# Side-chain edits to a minibinder against a Bacteroidota VOC family protein

The site on this VOC family protein from Bacteroidota posed a problem of mixed chemistry. Aromatic and methionine side chains lay among charged groups and exposed backbone, so a binder had to cover nonpolar surface without leaving polar atoms buried and unpaired.

Target sequence: MRAINPWINFNGNAEEAFNFYRSVLGGEFTKIIRFKDLANEQFQVSYEDAHKIMRIGLPIGKSNVLLANDVPSFMGTVNENENRSKIVVNAESREEAEQLFNGLSAGGEVEGPIDDSPWGTYAGMFRDKYGIEWIIEFDPNI

Starting minibinder, 75 residues: SLLEEARKIIADGKSKGLDPEEMGLYLFFFLFKKGASAIEEFLSLEDQFTEEDREVASEVEFFKNLFPDFVKRNQ

Backbone model:
Amino acid sequence: MRAINPWINFNGNAEEAFNFYRSVLGGEFTKIIRFKDLANEQFQVSYEDAHKIMRIGLPIGKSNVLLANDVPSFMGTVNENENRSKIVVNAESREEAEQLFNGLSAGGEVEGPIDDSPWGTYAGMFRDKYGIEWIIEFDPNI
Amino acid sequence: SLLEEARKIIADGKSKGLDPEEMGLYLFFFLFKKGASAIEEFLSLEDQFTEEDREVASEVEFFKNLFPDFVKRNQ
């Protein structure tokens, strides 16, 4: 297993939340990308979305990163009363990815069966029997 | 064409110093905003992809799977 990285969706307060997390966990953010940083003629960004976080990371421990984005207005909103985070596992091999997928998804709901993509990744996603959402991925190019 | 538009987004992301994962997320938001089916339409063009297109497409698919509830709502 290469890493386990939580990914969390926010409705506009990701930066505030991550400042709080950093104040407890320590560390420094990875590159912060806001929607305004991407704006151009092909990707227009509303005033409401301009300062929202497109991607932020807070490294924790040796190899793991706490990850998040704000949901931009054109995508809608995350339901804060449901599972709004996913546990992303970067496996070291196809065999490990398959074993983790099969084991952790048992008794749950498969949302995307683990399978090869045309791009060479091997990935799947599910909600486990306790309601936690997971993505299992093996990327041979990492 | 959709592929030409996607390539312009990739070029823009590269000019802004985005790595492949960041590029994939950027392209994912662009395709999502473009409308229903745009993500799947883009991914279906795989026989026309360069290596760069494939690398970014891998990340677009990752983010499609990261946000399945949003993708379903848009359809």

All structures and binding outcomes described here were predicted computationally, and none was measured. Each variant was made from the working design, meaning the best design up to that point, and compared with it.

## Helices 1 and 2

In the phenylalanine 29 to valine variant, predicted recognition of the target was poorer than in the working design. The binder's Phe29, on helix 2, had nestled among target Phe35, Phe43, Met54, Pro72, Phe74 and Met75. Valine was probably too short to fill this hydrophobic pocket, although the variant could not be placed reliably on the target.

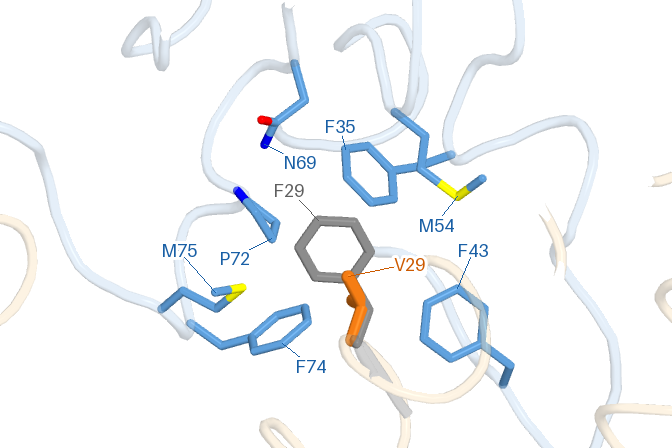
Phenylalanine 29 (gray) to valine (orange), with target residues in blue, including Phe35, Phe43 and Phe74. Dashes in these pictures mark polar contacts in a single prediction; the text counts only contacts that most of the models share.

The phenylalanine 32 to tryptophan variant was expected to bind about as well as the working design and was not kept. Either ring on helix 2 lay against target Phe74 and Met75, so the larger one found no new partner.

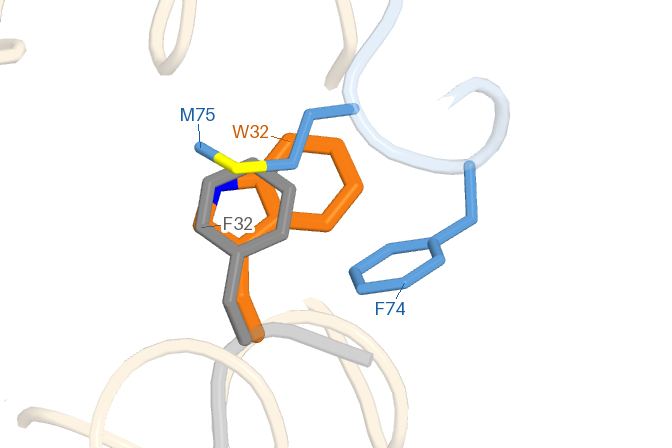
Phenylalanine 32 to tryptophan, with target Phe74 and Met75.

The predicted effect of lysine 16 to tryptophan on binding was a reduction. From helix 1, the lysine had donated hydrogen bonds to the backbone of target Asp37 and Leu38. No dependable arrangement emerged for the variant, but a rigid indole presumably substituted poorly for a flexible, charged donor.

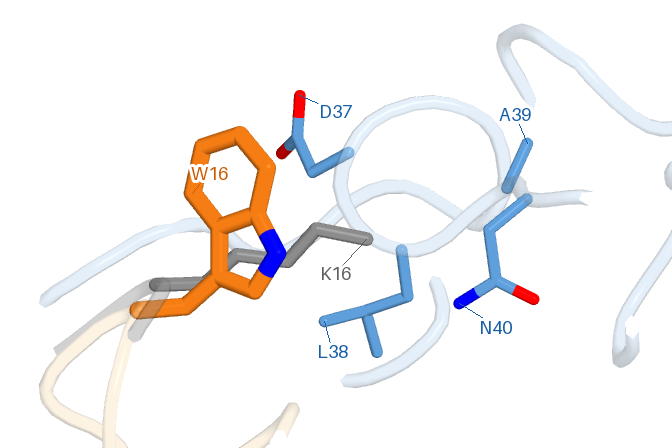
Lysine 16 to tryptophan, with target Asp37, Leu38, Ala39 and Asn40.

With phenylalanine 29 changed to aspartate, computed recognition was far poorer than in the working design. The binding geometry was uncertain, but the likely cost was twofold: the hydrophobic pocket lost its ring and was offered a charge that is expensive to remove from water.

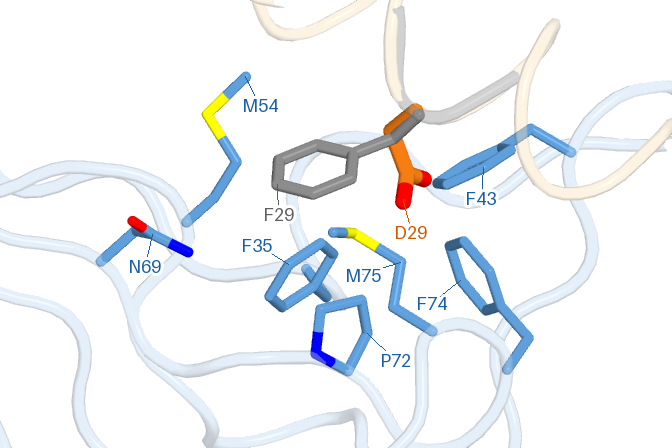
Phenylalanine 29 to aspartate, overlaid on the working design's pose, with target Phe35, Phe43 and Met54.

The tyrosine 26 to tryptophan variant was predicted to bind more tightly and became the working design. On helix 2, tyrosine had touched target Leu38 and Phe43 and hydrogen-bonded to Asn40 and the Leu38 backbone. Tryptophan gave up those bonds, kept the packing, and also reached target Phe35, Ala39 and Met54. Broader nonpolar burial apparently outweighed the lost polar interactions.

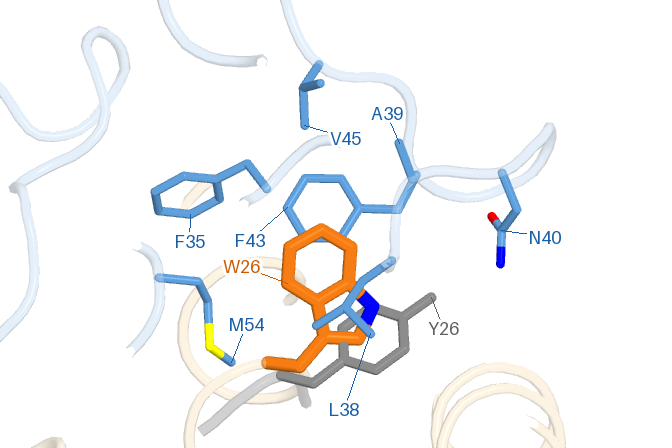
Tyrosine 26 to tryptophan, with target Phe35, Leu38, Ala39, Phe43 and Met54.

The joint effect of phenylalanine 29 to isoleucine and serine 58 to isoleucine was a large reduction in predicted binding. The binder's Ser58, on helix 4, had rested against target Trp119, and neither isoleucine could be located with confidence. Loss of the ring at position 29 was a plausible cause, although the two edits were not separated.

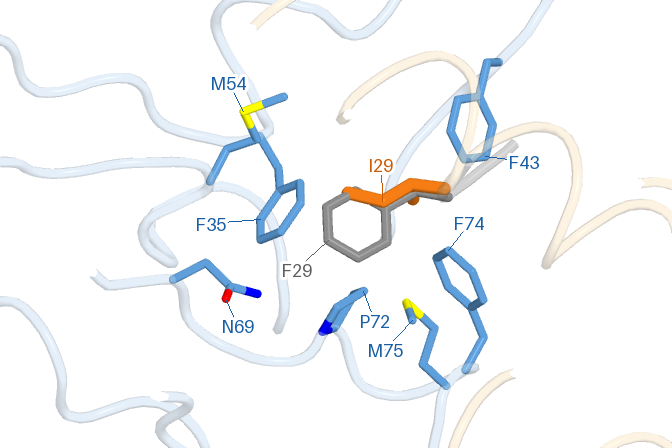
Phenylalanine 29 to isoleucine, with target Phe35, Phe43, Phe74 and Met75.

When phenylalanine 29 to aspartate was tried again, now alongside the binder's Trp26, modelled recognition was far poorer than in the working design. The complex again had no trustworthy geometry. The added packing at position 26 evidently could not compensate for a carboxylate in place of the ring.

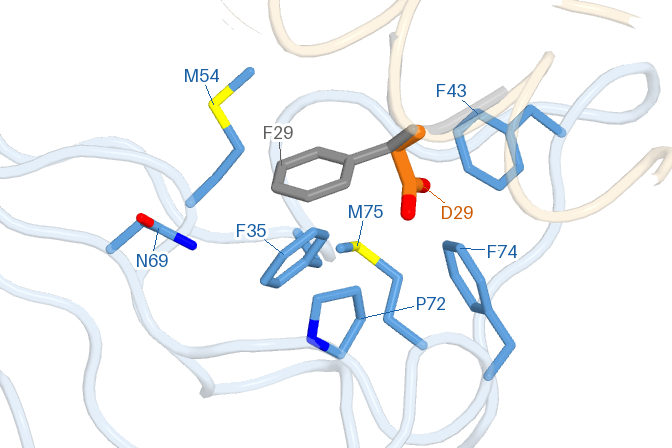
Phenylalanine 29 to aspartate, superimposed on the working design's pose, with target Phe43, Pro72 and Phe74.

The leucine 25 to glutamine variant was expected to bind more tightly than the working design and was carried forward. On helix 2, glutamine preserved leucine's packing against target Trp7 and Met54, added contact with Arg55, and hydrogen-bonded to both Arg55 and the Met54 backbone. This position seemed to suit a side chain with a nonpolar stem and a polar tip.

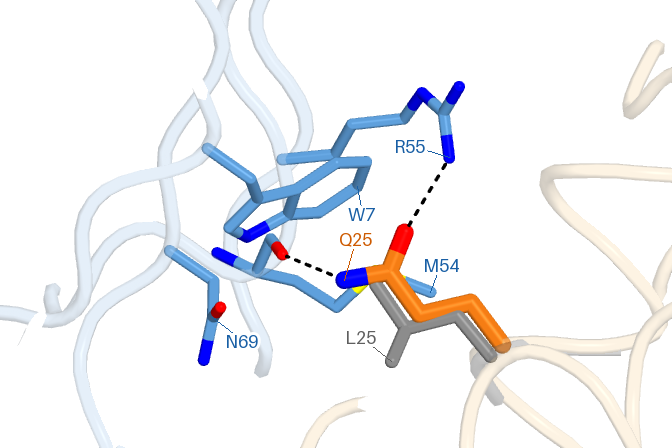
Leucine 25 to glutamine, with target Trp7, Met54 and Arg55.

## Helix 4 and its surroundings

The computed effect of phenylalanine 67 to asparagine on binding was roughly neutral, and phenylalanine was retained. This helix 4 residue had touched target Asn9 and Met75, whereas asparagine reached only Met75. Unlike the binder's Phe29, this ring appeared largely dispensable.

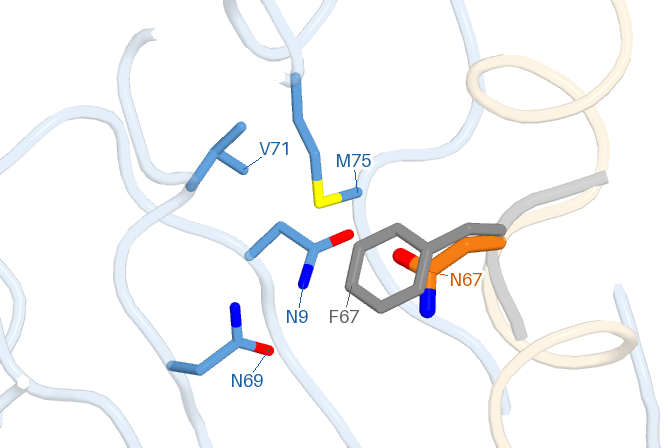
Phenylalanine 67 to asparagine, with target Asn9, Asn69, Val71 and Met75.

In the phenylalanine 70 to leucine variant, predicted recognition was about equal to that of the working design, which stayed unchanged. The ring, farther along helix 4, had spread over target Val71, Met75, Gly76, Thr77 and Val78. Leucine kept only Met75, suggesting that much of the wider contact contributed little.

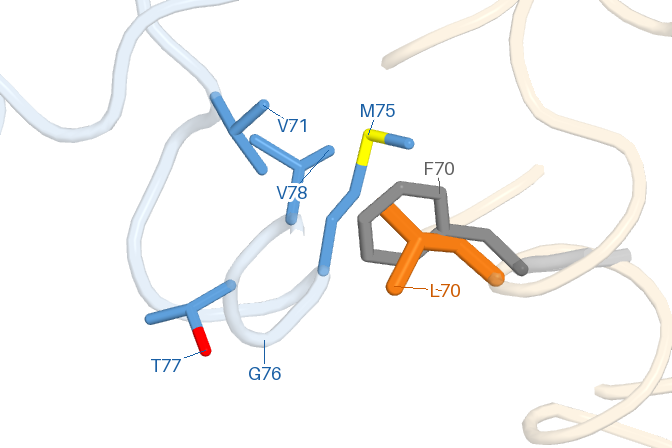
Phenylalanine 70 to leucine, with target Val71 and Met75 through Val78.

The variant combining lysine 16 to valine with phenylalanine 70 to alanine was expected to bind far less tightly than the working design. Valine lost the hydrogen bond to the target's Leu38 backbone and only grazed that residue, while alanine made no lasting contact with the target. Two separate attachments were thus given up together, and the loss could not be assigned to either alone.

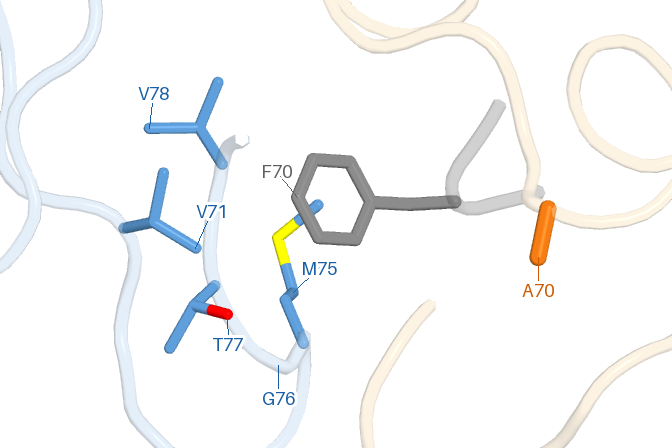
Phenylalanine 70 to alanine, with target Val71, Met75, Thr77 and Val78.

The predicted effect of serine 58 to alanine was close to neutral, and the edit was not adopted. Alanine merely brushed target Trp119, against which serine had packed, and the binder's Glu61 lost its hydrogen bond to the same tryptophan. Neither change seemed to matter much.

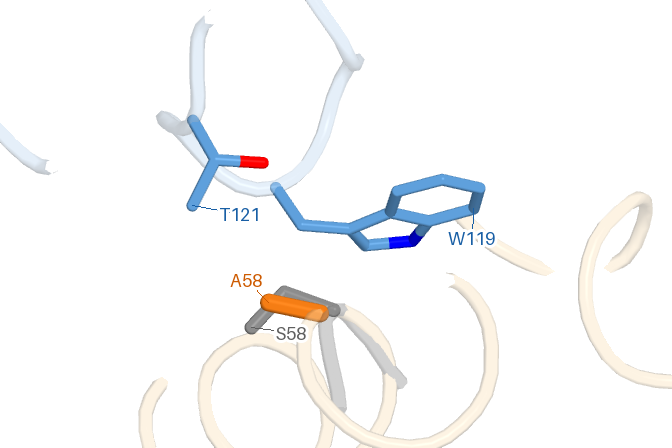
Serine 58 to alanine, with target Trp119 and Thr121.

In the variant combining aspartate 47 to glycine, serine 58 to alanine and proline 68 to serine, modelled recognition improved over the working design, and all three edits were carried forward. Binder position 47, on helix 3, had no persistent target contact before or after, and Ala58 lay against target Trp119 as serine had. The binder's Pro68 had packed against target Lys86, whereas Ser68 only skimmed Lys86 and Met125.

Elsewhere, the binder's Arg73 gained a salt bridge to target Glu82 and a hydrogen bond to the Thr77 backbone, and binder Phe67 reached target Asn69. Removing a proline may have let helix 4 settle differently. That remained an inference, since only the alanine edit had been tested alone, with little effect.

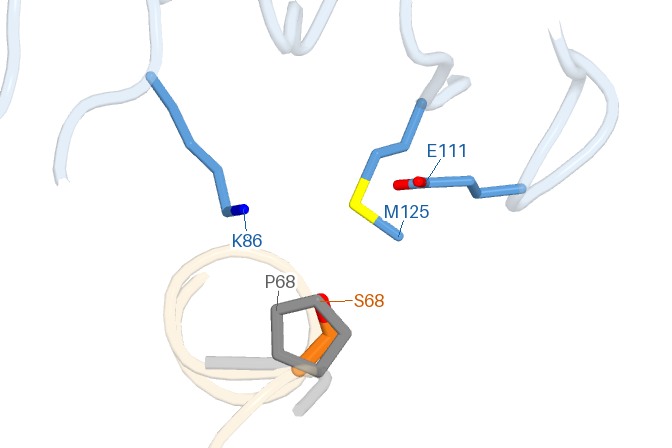
Proline 68 to serine, with target Lys86, Glu111 and Met125.

The glutamate 59 to glutamine variant was predicted to bind about as well as the working design and was set aside. Neither side chain engaged the target consistently from this helix 4 position. The salt bridge from binder Arg73 to target Glu82 disappeared, but so did a like-charge approach of binder Asp69 to the same glutamate, and these changes may have offset each other.

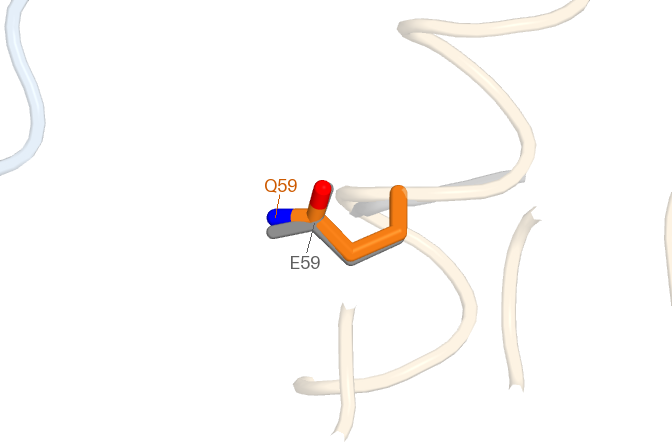
Glutamate 59 to glutamine, with no target residue near enough to be drawn.

The combined effect of asparagine 65 to leucine and phenylalanine 70 to leucine was an improvement in computed binding, and both entered the working design. The binder's Leu65 kept asparagine's contact with target Met125 and added Ile135, both nonpolar strand residues. Binder Leu70 held target Val71 and Met75 but released Thr77 and Val78. Nearby, binder Phe62 gained contact with target Trp7, and the backbone of binder Leu66 hydrogen-bonded to target Lys86. Because the position 70 edit had been neutral alone, Leu65 was the likelier contributor, although that test used an earlier design and Leu65 was never tried separately.

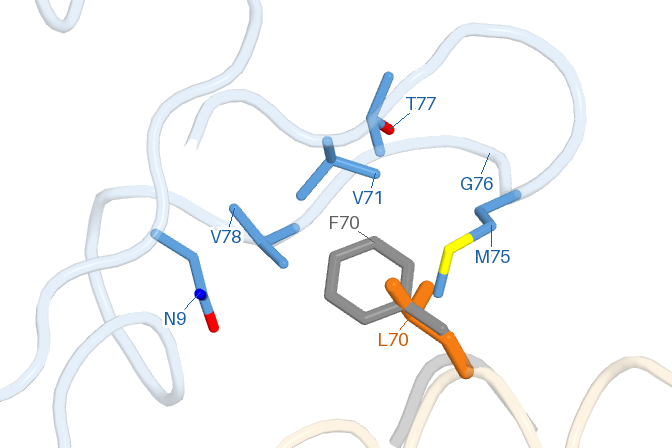
Phenylalanine 70 to leucine, with target Asn9, Val71, Met75 and Val78.

With alanine 58 changed to serine and glutamate 61 to tyrosine, predicted recognition was about equal to that of the working design, and neither edit was kept. Both binder positions still lay against target Trp119, and serine added packing and a hydrogen bond to target Thr121. That bond may simply have replaced one to water, but the contacts alone did not explain the lack of gain.

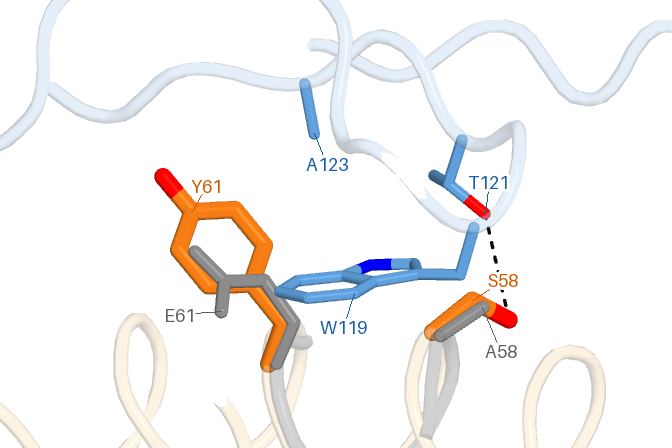
Alanine 58 to serine and glutamate 61 to tyrosine, with target Trp119, Thr121 and Ala123.

## The whole interface

The best design overall carried leucine 25 to glutamine, tyrosine 26 to tryptophan, aspartate 47 to glycine, serine 58 to alanine, asparagine 65 to leucine, proline 68 to serine and phenylalanine 70 to leucine. It was predicted to bind far better than the starting design, and its interface was modelled with confidence.

Final sequence: SLLEEARKIIADGKSKGLDPEEMGQWLFFFLFKKGASAIEEFLSLEGQFTEEDREVAAEVEFFKLLFSDLVKRNQ

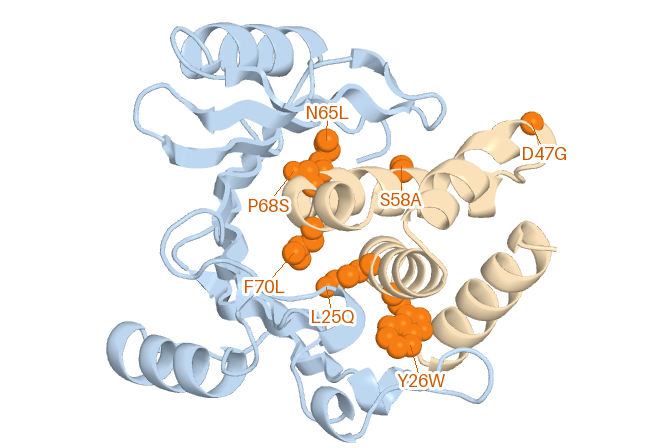
The final complex, with the target in pale blue, the binder in pale orange and side chains that differ from the start as orange spheres.

The predictions favored an aromatic core on binder helix 2, with Phe29 and Trp26 filling the hydrophobic surface around target Phe35, Phe43 and Met54. Beside that core they favored long polar side chains able to reach exposed backbone: binder Gln25 toward target Met54 and Arg55, and binder Lys16 toward target Leu38.

Along helix 4, the favored combination placed leucines at binder positions 65 and 70, facing target Met125 and Ile135 and target Val71 and Met75, respectively, and had serine instead of proline at 68. These preferences rested on grouped edits. Binder positions 32, 58, 59, 61 and 67 tolerated the substitutions tried, and an extra contact did not always bring a gain. The predictions argued against a smaller or charged residue at position 29, against tryptophan at 16, and against shortening the side chains at 16 and 70 together.